The target is a histidine kinase from Enterobacterales, possibly a single domain of it.

Target sequence: MEQITSTESQLAESFKDLGAQYASEREVLSKIYNDLSHKNNTISNKDIILALLQLLEEEKDVIKLDIYRQALEIVVQQTPDDASY

The site is mostly helical. It combines the target's nonpolar I49, L50, L53, L56, L72 and V76 with charged residues such as K46, E57, R69 and E73, and a loop bearing T79, D81 and Y85. The binder is a 94-residue minibinder that meets it with helices 1 and 3.

Starting sequence: SSLAGAIAARNKQKLEITKKIIRIVGSYVIDELRKRVKSPKRRARLIKINEAQVKKLVRQAEKIFAKGPVSDEGYLIIKVTAAKILINEFLKGQ

A model of the two together, with the target as the first chain:
């Protein structure tokens, strides 16, 4: 079991500096994490990003779309990619 | 003057996030191909095709953003469309 519970720790670290301005985004990310935890043994930022992209495709409410878009940017900025950048 | 600078900086940020999303979705597709495709030769070929498609989508995003600032709506459409192309082309519908 080398997998650290790093997804929760990474999310907590990402949210330290967000404050009340991003409370809705934190709530959305927590809900996505909880929903995914019923389906998967481990949850990565990659899984959360895919869930947000699906929400963005399905949602029509302009306010919810803005919240999902901001949540996506937060998680993507904290997620390493494979491009060796 | 500083408004123009802020618009350019935000456009660069949108591009970098778009490129990251394309790469992350590509990586997700590769993970799913490893689970779903049992033939080693077919799996390797599909992974290589996926990597080429990721590079193509990244280059297309770079070209779009090079033409000028991309609106928040356009930025959203580009991200969602790129993800959809990668998922649908390699994982056979949702």
């Amino acid at each position: 079991m080398e997998q650290i519970t790093s997804t929760e720790s990474q999310l907590a670290e990402s949210f330290k500096d967000l404050g009340a301005q991003y409370a809705s985004e934190r709530e959305v990310l927590s809900k996505i994490y909880n929903d995914l935890s019923h389906k998967n043994n481990t949850i990565s930022n990659k899984d959360i990003i895919l869930a947000l992209l699906q929400l963005l495709e399905e949602e029509k409410d302009v306010i919810k779309l803005d919240i999902y878009r901001q949540a996506l940017e937060i998680v993507v900025q904290q997620t390493p990619d494979d491009a060796s950048y | 003057s500083s408004l123009a600078g802020a618009i350019a900086a935000r456009n660069k940020q949108k591009l970098e996030i778009t490129k990251k999303i394309i790469r992350i979705v590509g990586s997700y597709v590769i993970d799913e191909l490893r689970k779903r495709v049992k033939s080693p030769k077919r799996r390797a070929r599909l992974i290589k095709i996926n990597e080429a498609q990721v590079k193509k989508l990244v280059r297309q995003a770079e070209k779009i953003f090079a033409k000028g600032p991309v609106s928040d709506e356009g930025y959203l459409i580009i991200k969602v469309t790129a993800a959809k192309i990668l998922i649908n082309e390699f994982l056979k519908g949702q």

All structures and binding changes here are predictions from a computational model, not measurements. Each candidate is compared with the parent sequence, the best design so far. Residues belong to the binder unless marked as the target's.

## Candidate 1

Should we worry that I17W, K20L, R23W and Y75K together harm binding?

Yes, binding is predicted to worsen. In the parent sequence, I17 rests on target V76, K20 hydrogen-bonds to the target backbone, R23 pairs with target D81, and Y75 hydrogen-bonds to target E73. The candidate cannot be placed reliably, and no single substitution can be blamed.

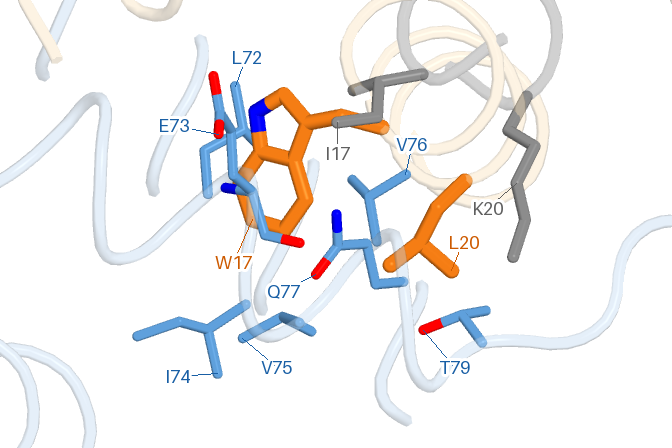
K20L and I17W on the parent pose near target V76 and T79, with old side chains gray, new ones orange and target residues blue. Here and below, any dashes link polar atoms that lie close in one sampled model; the discussion ignores those that don't recur across predictions.

## Candidate 2

Does the K79D variant outperform the parent sequence?

Yes, by a large predicted margin. On helix 3, lysine lies against target L72, whereas aspartate forms a salt bridge with target R69. R10 also ceases to crowd that like-charged arginine, although Y75 loses target E73. Better charge matching plausibly helps in this background. K79D is carried forward.

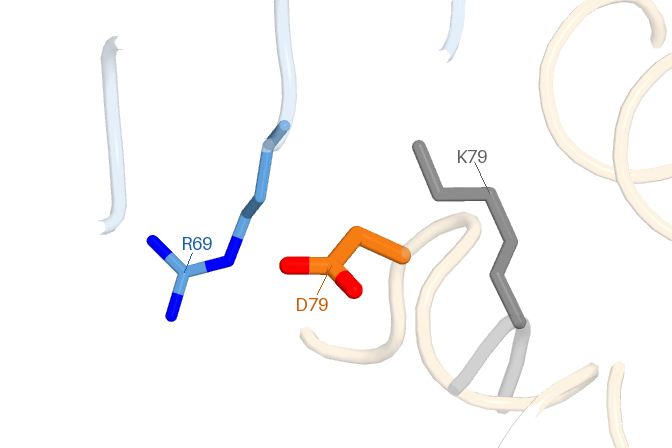
K79D beside target R69, with the old binder laid onto the new pose.

## Candidate 3

Does I21V improve recognition of the target?

No, predicted recognition worsens. This helix 1 isoleucine touches target L53, L72 and V76. Valine, one carbon smaller, loses target L72. V80 picks up that leucine, apparently without compensating here.

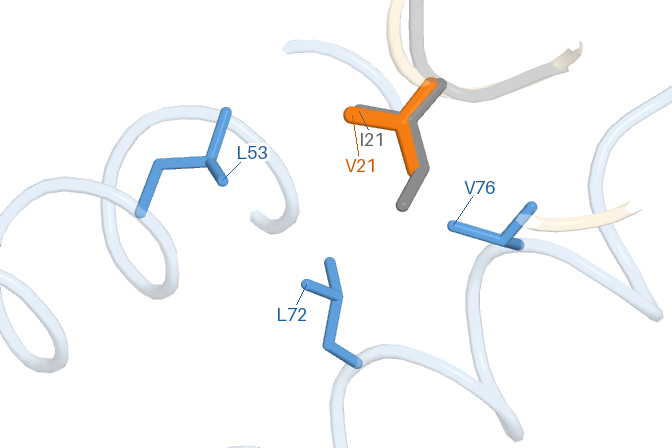
I21V among target L53, L72 and V76.

## Candidate 4

Might K20I, V25F, D31T and V80R together damage binding?

Yes, predicted binding falls sharply, and no dependable pose emerges. The new side chains cannot reproduce K20's hydrogen bonds to the target backbone or D31's salt bridge to target K46, and positions 25 and 80 gain bulk. Any of these could contribute.

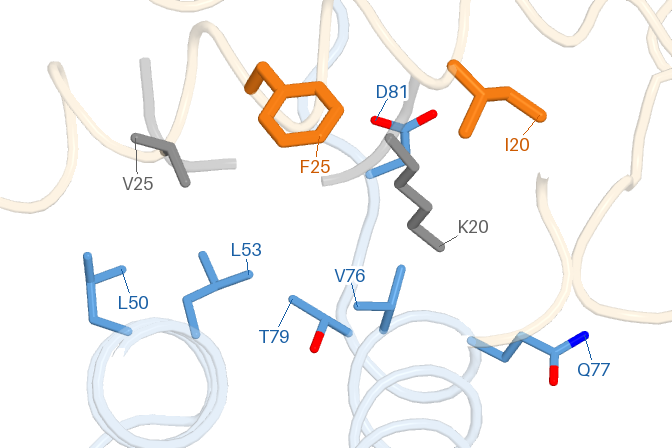
K20I and V25F on the parent pose near target L50, L53, V76 and T79.

## Candidate 5

Does the variant with K12A, Q13E, I21V and D31E outperform the parent sequence?

No, it is predicted to underperform. Position 12 stays off the target, E13 gains a hydrogen bond to target Q77, and E31 keeps the bridge to target K46. V21 again loses target L72, making it the likeliest cause, since I21V alone also hurts this parent sequence.

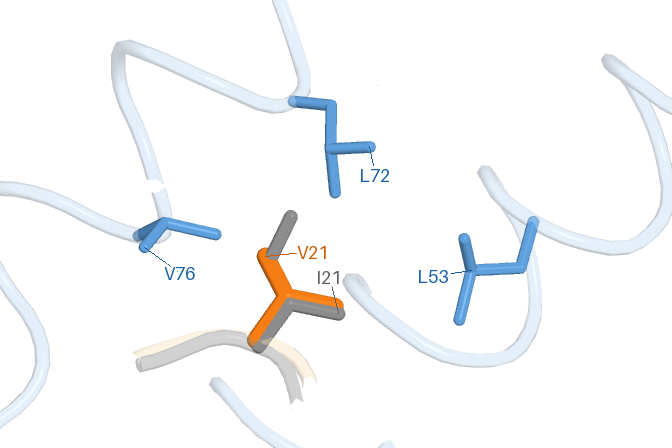
I21V with target L53, L72 and V76.

## Candidate 6

Does D31T confer better recognition?

No, modelled recognition declines. Aspartate on helix 1 pairs with target K46, while uncharged threonine makes no lasting contact. That salt bridge appears to matter.

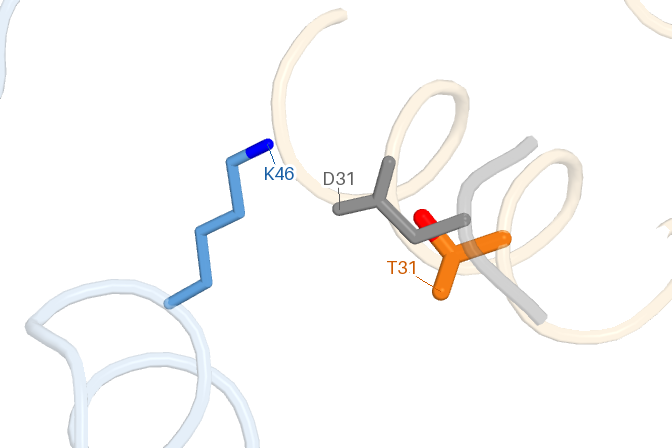
D31T near target K46.

## Candidate 7

Is I17L a threat to binding?

No, it leaves predicted binding about the same. Both isomers reach from helix 1 to target E73, V76 and Q77, suggesting that this spot tolerates different branching in a nonpolar side chain.

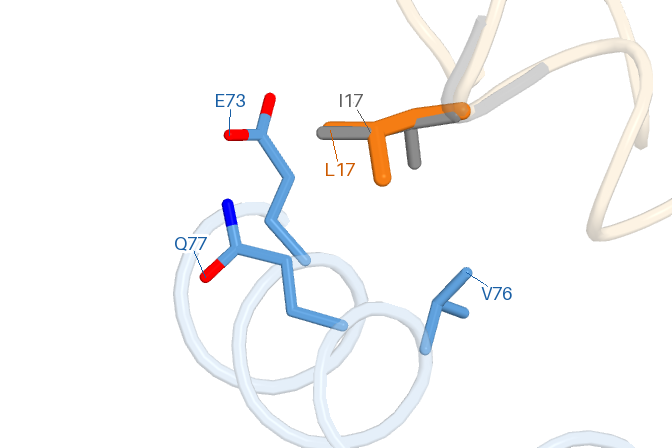
I17L against target E73, V76 and Q77.

## Candidate 8

Does the E51I variant bind better than the parent sequence?

No, the two are predicted to perform alike. Glutamate on helix 2 has no stable target contact. Isoleucine reaches target Y85, as I30 now does, but the extra packing against this loop brings no evident gain. The parent sequence stays.

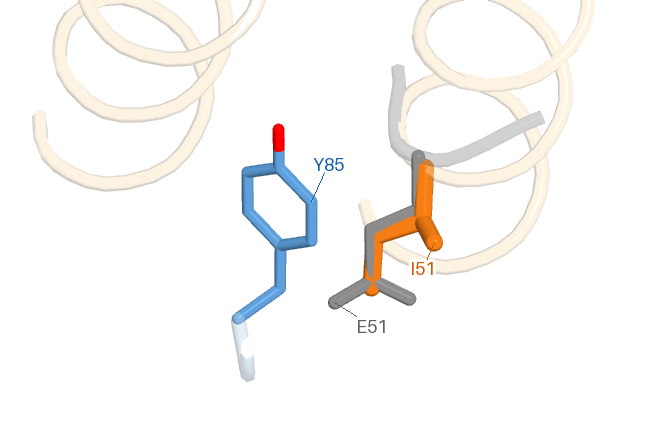
E51I beside target Y85.

## Candidate 9

Does Y28L improve recognition?

No, computed recognition worsens. Leucine keeps tyrosine's contact with target L50 and adds target K46, but D31 loses its bridge to that lysine and K84 leaves target L56. The cost of this helix 1 substitution may therefore be indirect.

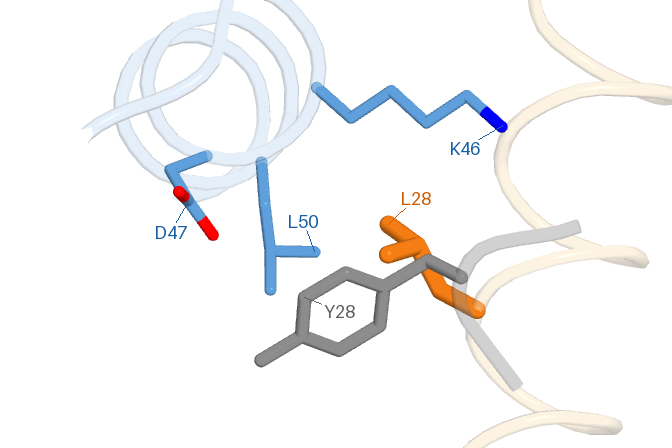
Y28L near target K46, D47 and L50.

## Candidate 10

Should we be concerned about R10H?

Yes, binding is expected to weaken. Arginine on helix 1 bridges to target E73, whereas the shorter, mostly neutral histidine finds no steady partner. I21 also loses target L53. Reach and charge probably both count at position 10.

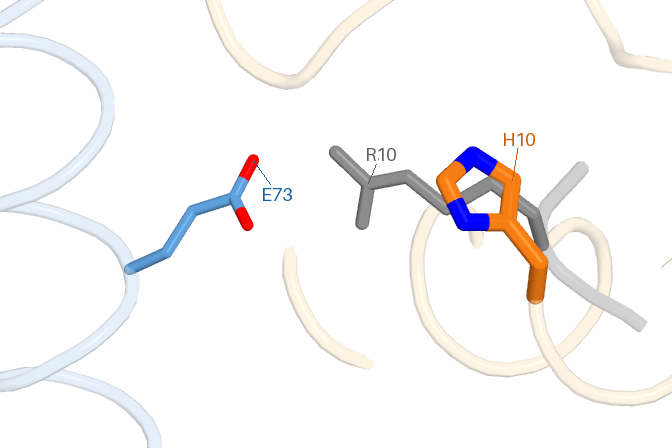
R10H near target E73.

## Candidate 11

Does the variant with R10N, I21N, V54I and K84F outperform the parent sequence?

No, it is predicted to do far worse, and its placement is uncertain. It removes the charge facing target E73, puts a polar group at nonpolar position 21, and replaces the lysine lying along target L56 and E57. V54 has no regular contact to lose. The individual effects cannot be separated.

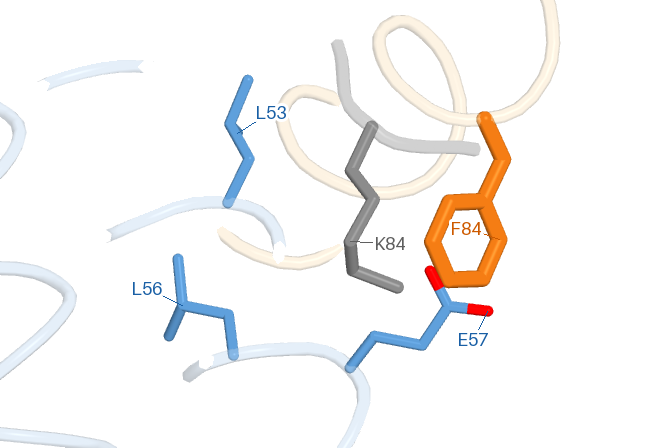
K84F on the parent pose near target L53, L56 and E57.

## Candidate 12

Does I21R confer improved recognition?

No, predicted recognition is far poorer. There is no trustworthy pose, but a long, charged side chain probably fits badly where isoleucine meets target L53, L72 and V76. Burying a charge without a partner is costly.

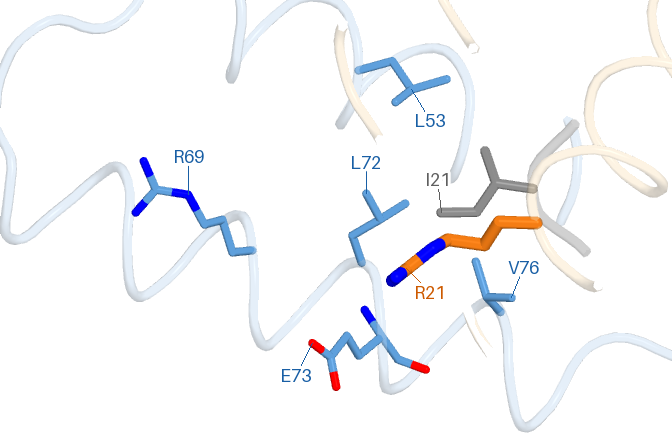
I21R on the parent pose near target L53, L72 and V76.

## Candidate 13

Could I17P, I21G, R23E and D31T together undermine binding?

Yes, modelled binding drops steeply, with no reliable pose. Proline may distort helix 1, glycine removes a packing side chain, E23 may repel target D81, and T31 has no charge for target K46. Only D31T has been shown unfavorable on its own.

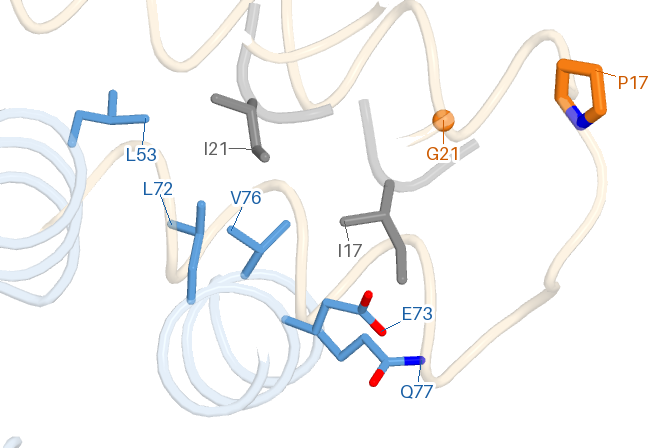
I17P and I21G on the parent pose near target L53, L72, E73 and V76.

## Candidate 14

Does the D31N variant outdo the parent sequence?

No, it is expected to underperform. Asparagine only grazes target K46, where aspartate forms a salt bridge. Because the two are similar in size, this points to the negative charge as the useful feature.

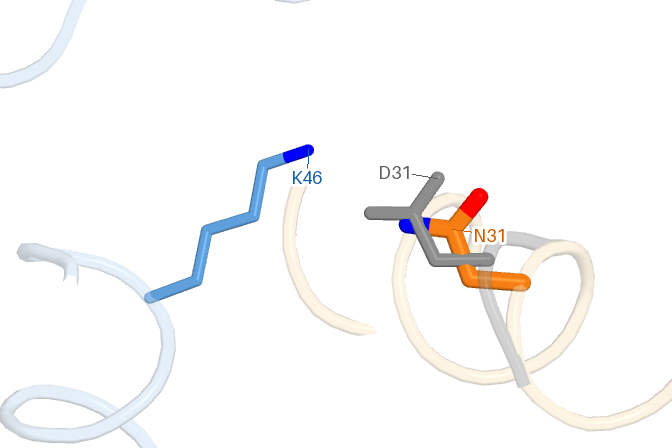
D31N near target K46.

## Candidate 15

Does L76I improve recognition?

Yes, predicted recognition improves. Neither side chain steadily touches the target here, but helix 3 neighbors gain contacts: I77 with target R69, I78 with target E73, and V80 with target L53. Meanwhile, I21 loses target L53, I24 loses target K46, and D79 loses its salt bridge. Helix 3 may settle differently, though the contacts do not clearly explain the gain. L76I is carried forward.

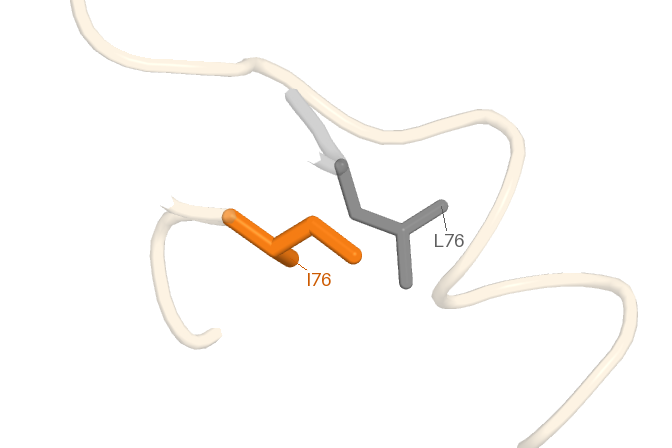
L76I, with no target residue close enough to be drawn.

## Candidate 16

Should we worry that I21V, E51K, K55L and D79K together harm binding?

No, they are predicted to enhance it. V21 trades target L72 for target L53, while K79, replacing an aspartate that now lacks a partner, covers target L72. On helix 2, K51 gains contact with target Y85 and L55 brushes it. I24 regains target K46.

However, the helix 3 contacts gained with L76I disappear, and like charges approach: R10 to target R69, and D72 to target D66. K79 may compensate for the smaller valine, but no substitution can take sole credit. All four are carried forward.

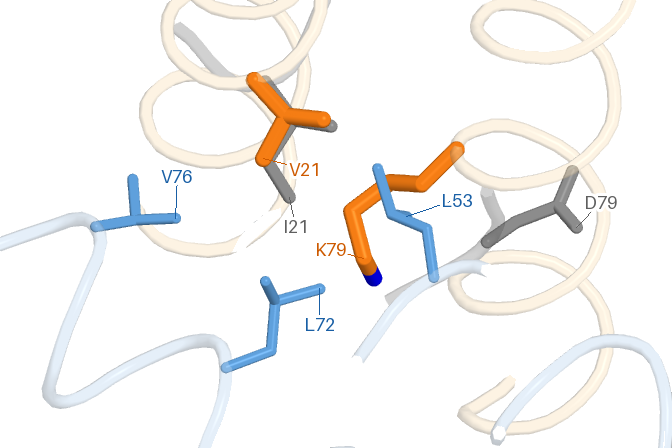
I21V and D79K with target L53, L72 and V76.

## Candidate 17

Does the I17N variant outperform the parent sequence?

No, its predicted binding is far weaker. Asparagine keeps target V76 but loses target E73 and Q77, while Y75 leaves target R69 and V80 leaves target L56. Since leucine is tolerated in an earlier background, position 17 seems to need nonpolar bulk.

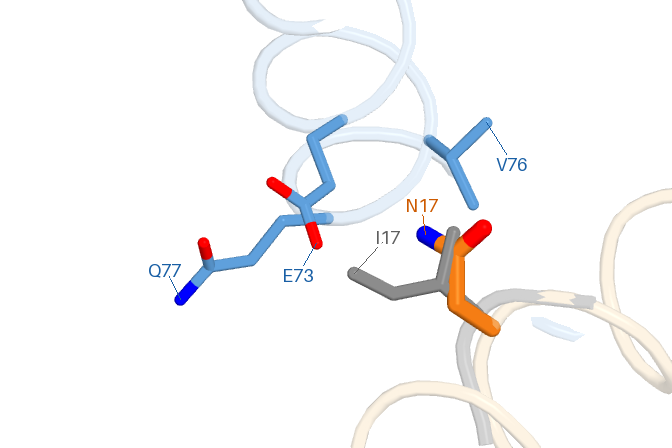
I17N near target E73, V76 and Q77.

## What the target wants

The best design is candidate 16, predicted to bind far better than the start, with a confidently modelled interface. It carries I21V, E51K, K55L and L76I, with position 79 back to lysine.

Final sequence: SSLAGAIAARNKQKLEITKKVIRIVGSYVIDELRKRVKSPKRRARLIKINKAQVLKLVRQAEKIFAKGPVSDEGYIIIKVTAAKILINEFLKGQ

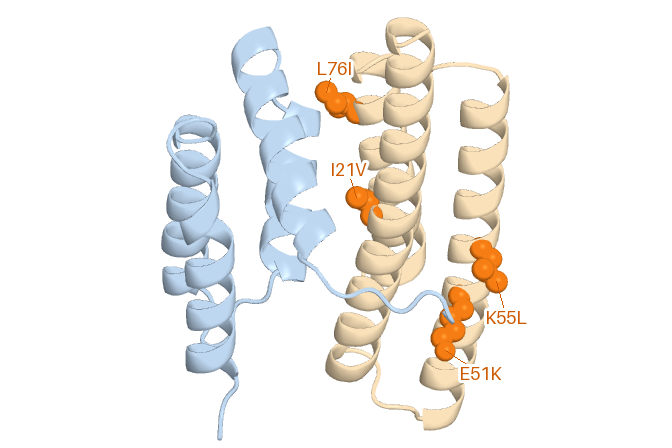
The final complex, with the target pale blue, the binder pale orange and side chains that differ from the start as orange spheres.

The predictions favor aliphatic side chains on helix 1 around target V76: isoleucine or leucine at 17, and isoleucine at 21, or valine in the final combination. Around them, they favor opposite charges, notably R10 for target E73 and D31 for target K46, and tyrosine over leucine at 28. K20 and R23 engage the target loop, though neither is tested alone.

On helix 3, they favor I76, which in the final complex meets target L56 and R69. Position 79 seems to depend on context, with aspartate serving target R69 or lysine covering target L72. They disfavor polar or charged residues at 17 and 21, and loss of charge at 10 or 31.